Scientist: The starting design is a 73-residue minibinder against TIM50, a mitochondrial import inner membrane translocase subunit from Ochrophyta.

Target: MDECLIHSQFFGGKEYRQLESRPDLLTSTSSSPSSPSEEKRVDHFDLELPDGDVVRVNKRPGLDAFLKSVSSQFEVHVFTAAMSVYASPVLDVLDPSGSMFSQRYYREMCVYDESLNVYVKDLANLDLGHPMGRVVLVDNNPMSFLSQPSNGILVSNFYDDPEDATLGAVEGVLERIEGEEDVRGTLDNMFGLRDALRDVRENGPRR

Starting binder: EDLQERYELLGIIIFGRSNITEEEYRELLRERVERYYDAVVNGLSSSSSSSSSLDELSDFFNEYSINIVIVLR

Co-folded model of the target and the binder:
Amino acid sequence: MDECLIHSQFFGGKEYRQLESRPDLLTSTSSSPSSPSEEKRVDHFDLELPDGDVVRVNKRPGLDAFLKSVSSQFEVHVFTAAMSVYASPVLDVLDPSGSMFSQRYYREMCVYDESLNVYVKDLANLDLGHPMGRVVLVDNNPMSFLSQPSNGILVSNFYDDPEDATLGAVEGVLERIEGEEDVRGTLDNMFGLRDALRDVRENGPRR
Amino acid sequence: EDLQERYELLGIIIFGRSNITEEEYRELLRERVERYYDAVVNGLSSSSSSSSSLDELSDFFNEYSINIVIVLR
């Protein structure tokens, strides 16, 4: 599935070794005798899960500066459809002091839509203590916005591109809207998610 | 004026490039929504069980994305 702030690969299984035969994949181990520094690569870390398996986590370019910047200006919460057994250790590496994320919401806070087989990030389920016109969800999955299509900044999927400039551009959007009493009109006008989601739902996939 | 600056920003955010037109943006956005809709509705998230602990976590967590909610003051 696709990724927003990070991209994770599970390492140590047979299936991940099979990906090594694809030299076009930046996440695979490079050739055996190669120096570790010969390829451009995004900042990353490896994480051992409780069962001893390893996850390699690529960080979207500028992630640390982005999190520091937005958490210093705004309240930042995590809202993921992932289970806490995976996501919590990842977030501990990203926010080691625990000072940047106010709350961490995991899969159980999402609404599962059985008819669409999707986890929806319904912002009304989060007791944020602020009007909805002052709340923004940053997410790479357009289905996450189904409950509040006008509260979203939709970003591209991130995998491993060291030239990815998305987080800086997200800060640019935040700078443009932060002074508005209600950001939903502007975000809907900019992104057009409400119409796009409605069109697909009503007319179905064109394919 | 403001529309050109808007689509420069949106192009970078969603497509990693500037200089997209409003029509290109709308078409690309619709295509992206359709692909996610197809992937979810077709049930491609189901996977066979695996004997390793890592594979069990991978099978259970088809979504690994970390996303944020920002409250503007």

How does it sit?

Colleague: Its first helix lies against target Ala169, Met190 and Phe191, and its second spans target Pro142 and Val200. Its tail forms a strand, hydrogen-bonded to the target's backbone on both sides. All the structures and outcomes here are computed, and none is confirmed by experiment.

Scientist: With that as the baseline, how is predicted binding affected by E5D+I13F+Y36Q+V69I?

Colleague: Very negatively. At binder position 13, phenylalanine loses isoleucine's packing against target Val155 and Val170, perhaps because the ring is too bulky. Binder Gln36 lacks tyrosine's hydrogen bonds to target Asp2 and Asn157. Ile69 keeps its strand pairing, and Asp5 has no steady contact.

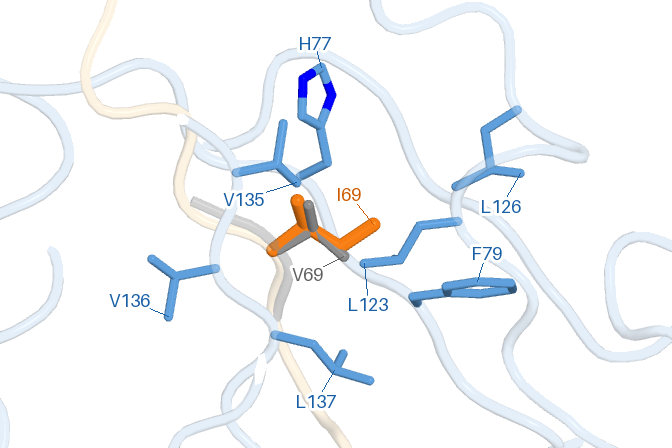
V69I near target His77, Phe79 and Leu123, with the old side chain gray, the new one orange and target residues blue. Throughout, dashed lines are the polar contacts of just the one model drawn; only those that persist from model to model count as bonds in the text.

Scientist: Is the E34Q+I66T+R73F mutant a predicted upgrade or downgrade?

Colleague: A downgrade. Binder Ile66 packs against target Ile6 and Leu91 and pairs with the Leu5 backbone. The smaller, polar threonine does neither. That probably outweighs binder Gln34's new hydrogen bond to target Gly204, while Phe73 trades a backbone bond to target His130 for packing against Arg134.

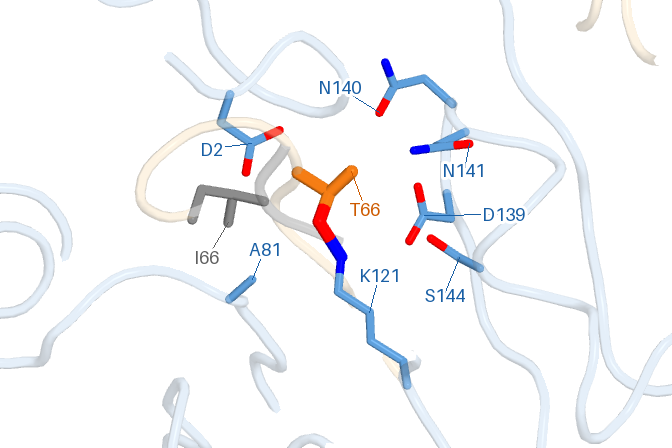
I66T near target Ala81, Asp139 and Asn140, with the old binder overlaid on the new pose.

Scientist: Does L10Y+I14R+L54F+L72Q retain less modelled affinity than the baseline?

Colleague: Yes, far less. Binder Gln72 keeps its backbone bonds but gives up leucine's packing against target Val136 and Ile177, a greasy patch that likely suits an amide poorly. Binder Tyr10 and Arg14 keep their predecessors' partners, and position 54 stays off the interface.

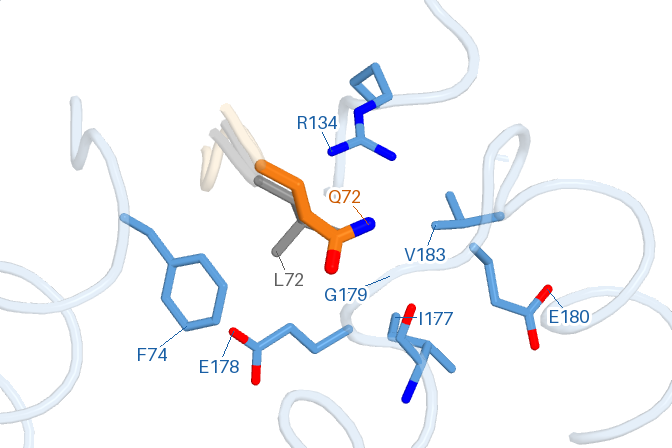
L72Q beside target Phe74, Arg134 and Ile177.

Scientist: What is L54A+I66A+I70P expected to do to binding?

Colleague: Weaken it sharply. Like threonine, alanine at binder position 66 loses target Leu5, Ile6 and Leu91. Binder Pro70 still bonds to target Val136 but leaves Phe74, and proline, lacking a backbone NH, may strain the strand. Ala54 has no steady contact.

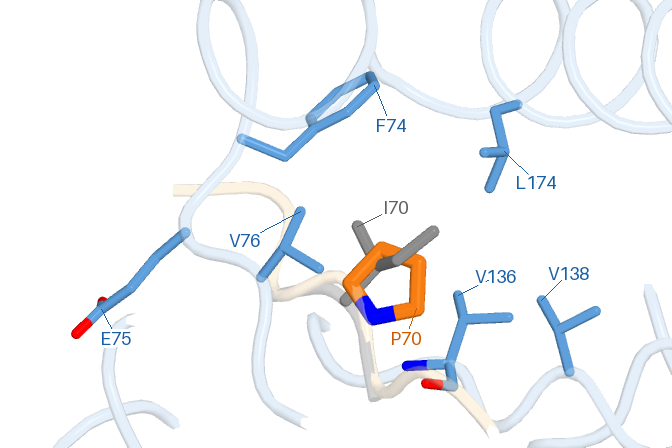
I70P among target Phe74, Val136 and Leu174.

Scientist: How does Y37F+S53K+N67D compare with the baseline in predicted affinity?

Colleague: It matches closely. Binder Asp67 gains a salt bridge to target Lys121 but sits near the negative Asp139, so the effects may cancel. Binder Phe37 still covers target Leu116 and Val200, and Lys53 stays clear of the target.

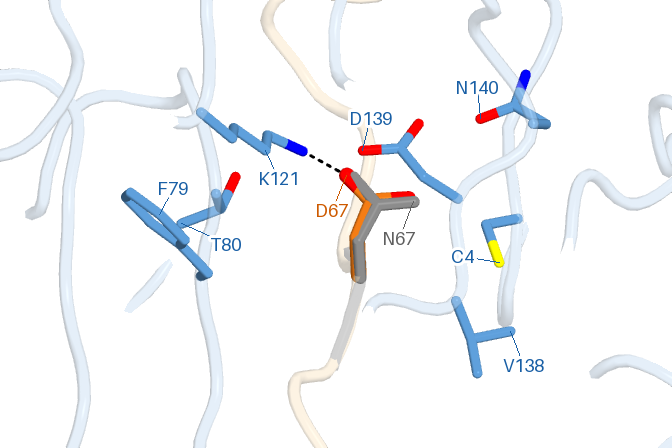
N67D near target Phe79, Lys121 and Asp139.

Scientist: How does D55H+S58K+E63V+S65Y affect computed binding?

Colleague: Negatively. Binder Ser65 hydrogen-bonds to target Glu3, Cys4, Thr80 and Asn140. Of those, tyrosine keeps only Thr80, turning to Asn141, and neighbouring binder Ile66 loses its backbone pairing. The ring may be too large for this stretch. The other substitutions make little or no contact.

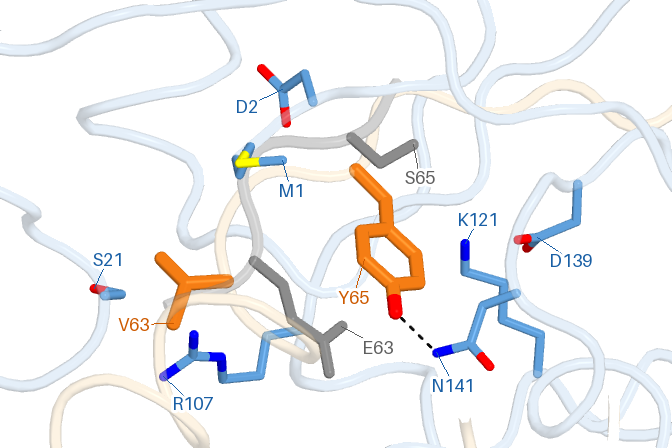
S65Y and E63V near target Arg107, Asp139 and Asn141.

Scientist: Would I14A+D59E+F61Q+V69A be an upgrade or a downgrade?

Colleague: A predicted upgrade, and it becomes the baseline. Binder Gln61 replaces phenylalanine's packing against target Met83 with a hydrogen bond to the Asn117 backbone, while Glu59 only grazes the target. Binder Ala14 and Ala69 shed packing, though Ala69 stays paired with target His77. Elsewhere, binder Ile13 reaches target Phe191 and Leu29 reaches Leu193. The helices may settle better, but no single substitution can take the credit.

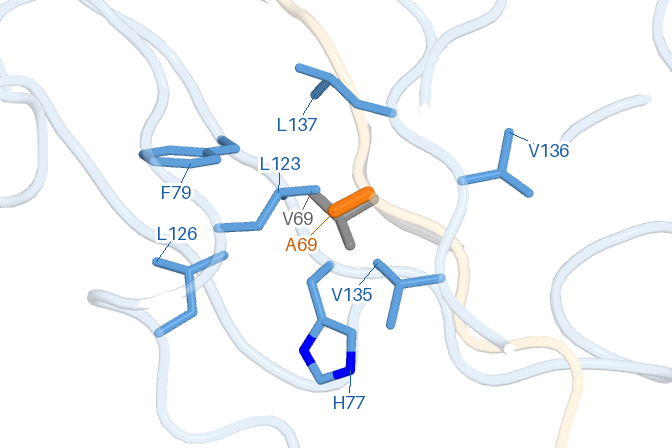
V69A near target His77, Phe79 and Leu123.

Scientist: Does L9W+Y36L+R73L retain less predicted affinity than this new baseline?

Colleague: Yes, it retains less. Binder Leu36 cannot make tyrosine's hydrogen bond to target Asn157. Binder Trp9 moves off target Ala169 toward Gly172, and the salt bridge from binder Glu5 to target Arg176 disappears. Binder Leu73 gains packing around target Phe74, apparently too little to compensate.

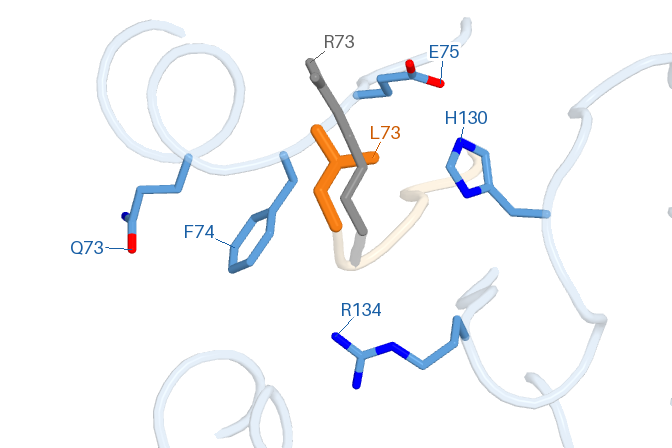
R73L beside target Phe74, Glu75 and His130.

Scientist: What does I12V+R26A+L29W+I70K do to modelled binding?

Colleague: It weakens it greatly, and the binder cannot be placed reliably, so the new contacts are unknown. In the baseline, binder Ile70 sits among target Val70, Phe74 and Leu174, where burying a charge should be costly. Tryptophan might also crowd binder Leu29's place against target Leu193 and Ala196. Both explanations are tentative.

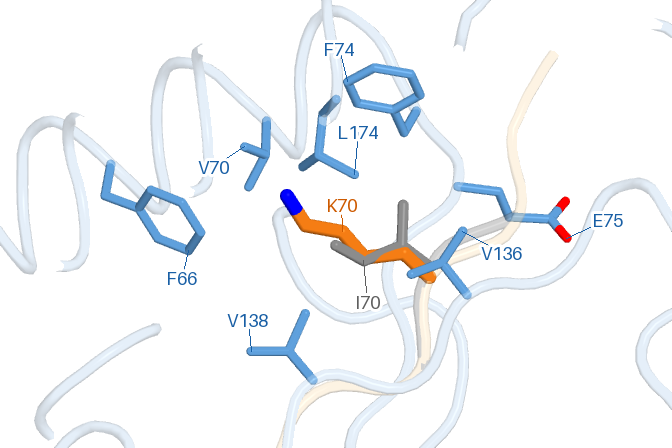
I70K with target Val70, Phe74 and Leu174.

Scientist: How does L10I+I70Y+R73I compare in expected affinity?

Colleague: It falls far short. Binder Tyr70 loses both isoleucine's packing and its backbone bond to target Val136. Taken with proline and lysine, this suggests the site needs shape as well as hydrophobicity. Binder Ile10 keeps target Met190 and Phe191, and Ile73 gains some packing.

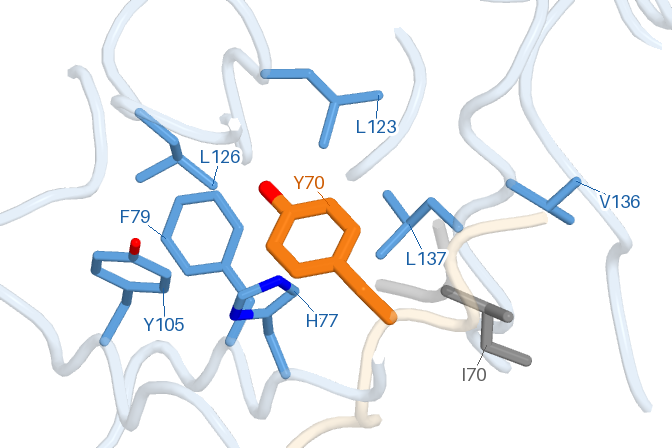
I70Y near target His77, Phe79 and Val136.

Scientist: How is predicted binding affected by Y37R+V40L+Q61L+A69I?

Colleague: It isn't, really. Binder Ile69 restores packing against target Phe79 and Leu123, while Arg37 and Leu40 add hydrogen bonds to target Gly204 and Asn117. Against that, binder Leu61 loses glutamine's bond to target Asn117, and the second helix loses some packing. Gains and losses may balance.

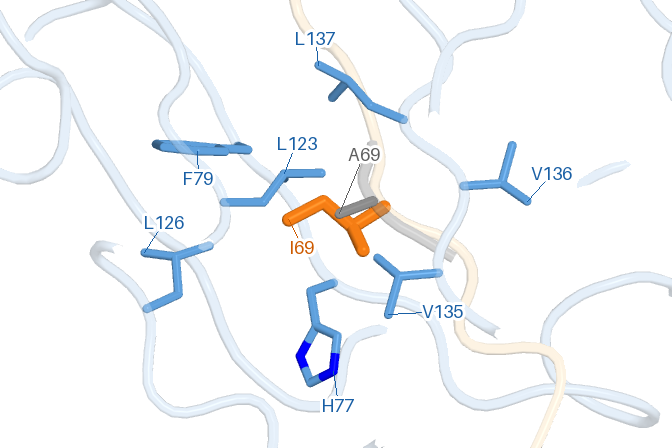
A69I near target His77, Phe79 and Leu123.

Scientist: Is L9I+I13P+L72P an upgrade or a downgrade in the predictions?

Colleague: A downgrade. Binder Pro13 loses steady contact, and Ile9 takes over Ile13's partners, including target Val155, Ser156 and Val170. That suggests the helix slips by a turn, plausibly because proline disrupts it. Binder Pro72 also loses leucine's packing against target Phe74, Val136 and Ile177.

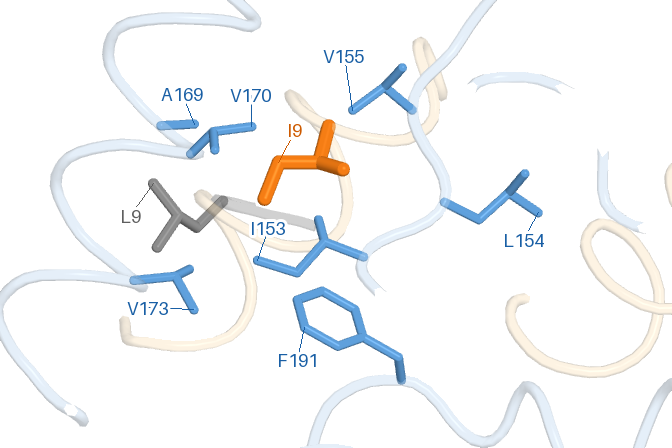
L9I near target Val155, Val170 and Phe191, with the old binder overlaid on the new pose.

Scientist: Does L10V+Q61E+E63H retain less computed affinity than the baseline?

Colleague: No, about the same. Binder Val10 still packs against target Met190 and Phe191. Binder Glu61 gives up the bond to target Asn117, and His63 the salt bridge to target Arg107, so those polar links look dispensable.

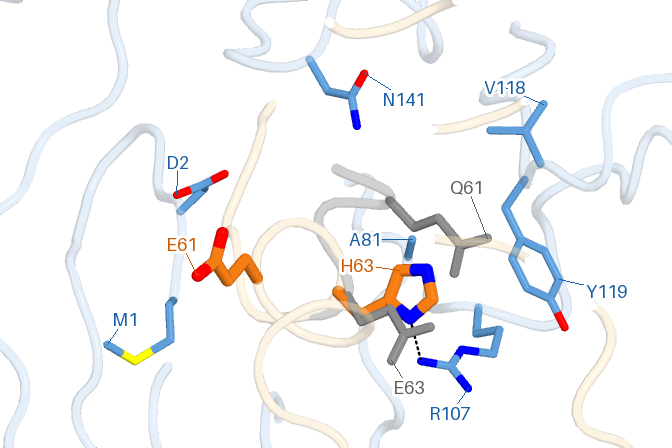
E63H and Q61E near target Asp2, Arg107 and Tyr119.

Scientist: What is Y7W+F15L+Y25W+Y64R predicted to do to binding?

Colleague: Weaken it severely, though the contacts explain little of that. Binder Arg64 still lies against target Phe10 and Tyr86 but loses Asp2. Binder Trp25 keeps target Phe191, and positions 7 and 15 remain marginal. Elsewhere, binder Arg32 and Tyr36 both lose hydrogen bonds to target Asn157, which may contribute.

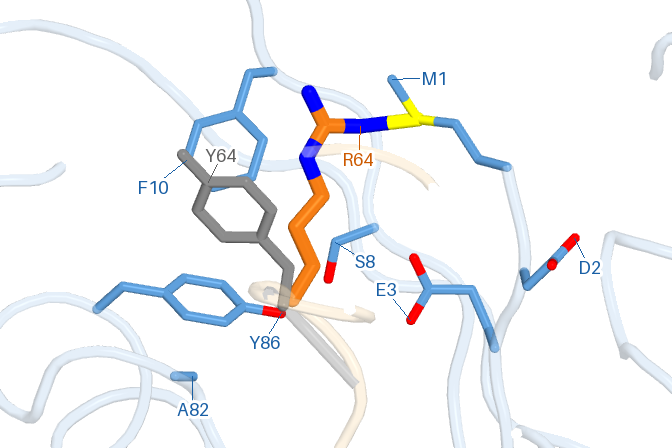
Y64R beside target Asp2, Phe10 and Tyr86.

Scientist: How does I13V+Y25F+Y37R compare in modelled affinity?

Colleague: It outperforms the baseline and replaces it. Binder Val13 keeps all of isoleucine's partners with a smaller side chain, and Ala14 gains a backbone bond to target Ser156. Binder Phe25 loses tyrosine's hydrogen bond but still packs against target Phe191. Binder Arg37 forms a salt bridge with target Asp199. That bridge may help, but the earlier Y37R mutant, which lacks it, only draws level, so arginine is no guarantee.

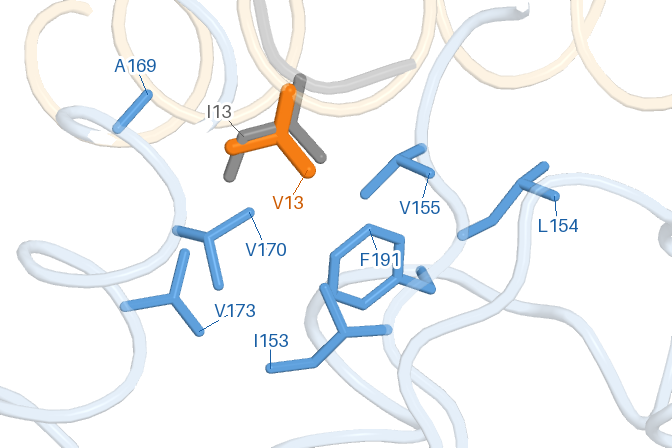
I13V among target Val155, Ala169, Val170 and Phe191.

Scientist: How does L9P+L29H+L44F+I68V affect expected binding?

Colleague: Very negatively. Binder Pro9 loses leucine's whole patch, from target Ala169 to Arg176, and binder Arg6 and Leu10 lose contacts too, as if the helix were disturbed. Binder His29 shifts off target Ala196, Phe44 leaves target Asn117, and the shorter Val68 no longer reaches target Phe66.

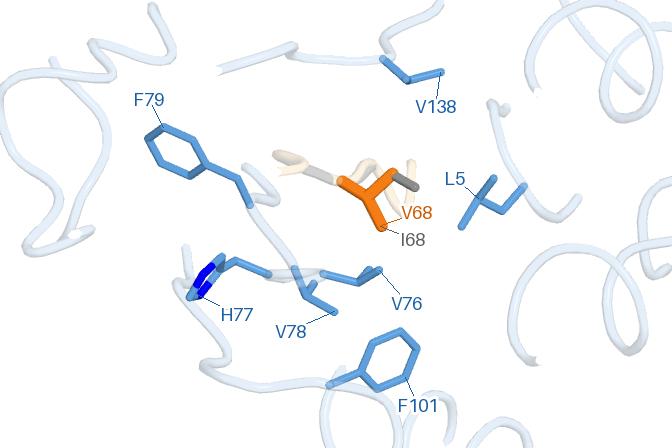
I68V near target Val76, His77 and Val138.

Scientist: Is R17F+N67P+I68L a predicted upgrade or downgrade?

Colleague: Neither; a sideways move. Binder Pro67 loses asparagine's hydrogen bonds to target Lys121 and Asn140 but keeps the backbone bond to Phe79, so this loop position seems to tolerate proline. Binder Leu68 stays paired with target Val138, repacking against Leu5 and Val78. Phe17 has no steady contact.

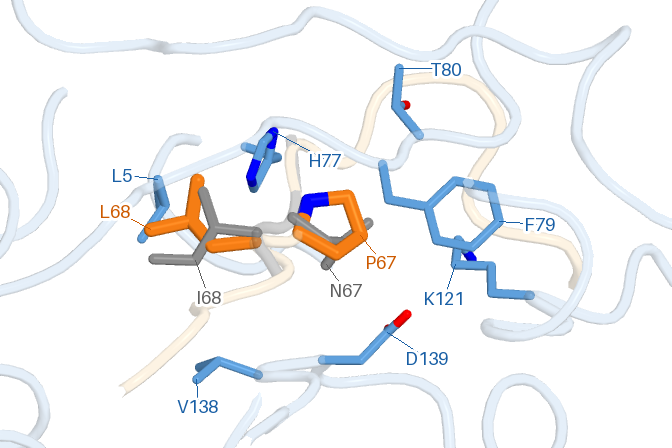
I68L and N67P near target Leu5, Phe79 and Val138.

Scientist: Which design is best overall?

Colleague: The one carrying I14A+D59E+F61Q+V69A and then I13V+Y25F+Y37R. It is predicted to bind better than the start, with a confidently modelled interface.

Final binder: EDLQERYELLGIVAFGRSNITEEEFRELLRERVERYRDAVVNGLSSSSSSSSSLDELSEFQNEYSINIAIVLR

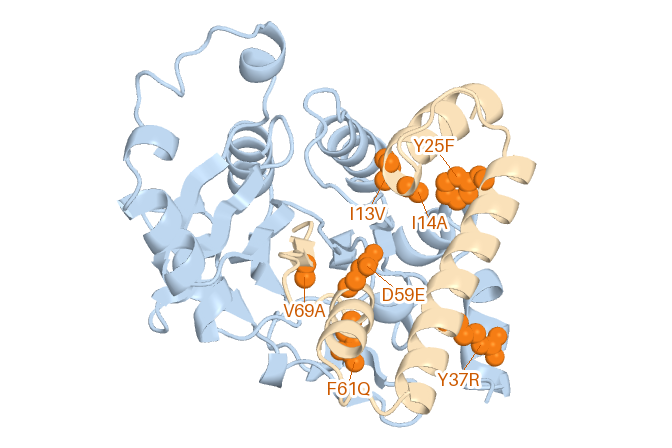
The final complex, with the target pale blue, the binder pale orange and side chains that differ from the start as orange spheres.

Scientist: What does this target want from a binder?

Colleague: Every mutant combines substitutions, so the lessons for single positions are inferences. The predictions favor a tail paired with the target's backbone and anchored by aliphatic binder residues: Ile66 against target Ile6 and Leu91, isoleucine or leucine at 68, Ile70 against target Phe74 and Leu174, and Leu72 against target Val136 and Ile177. Binder position 65 seems to suit a small polar serine, while 61, 63, 67 and 69 are more forgiving.

On the helices, they favor binder Leu9 along target Ala169, leucine or valine at 10 against target Met190, and a compact, branched residue at 13 beside target Val155 and Val170. Binder Leu29 covers target Leu193, Arg32 and Tyr36 bond to target Asn157, and Arg37 can reach target Asp199.

They disfavor proline in the first helix, a bulky ring at binder position 13, losing the tyrosine at 36, small residues at 66, proline or glutamine at 72, and proline, charge or a large aromatic at 70.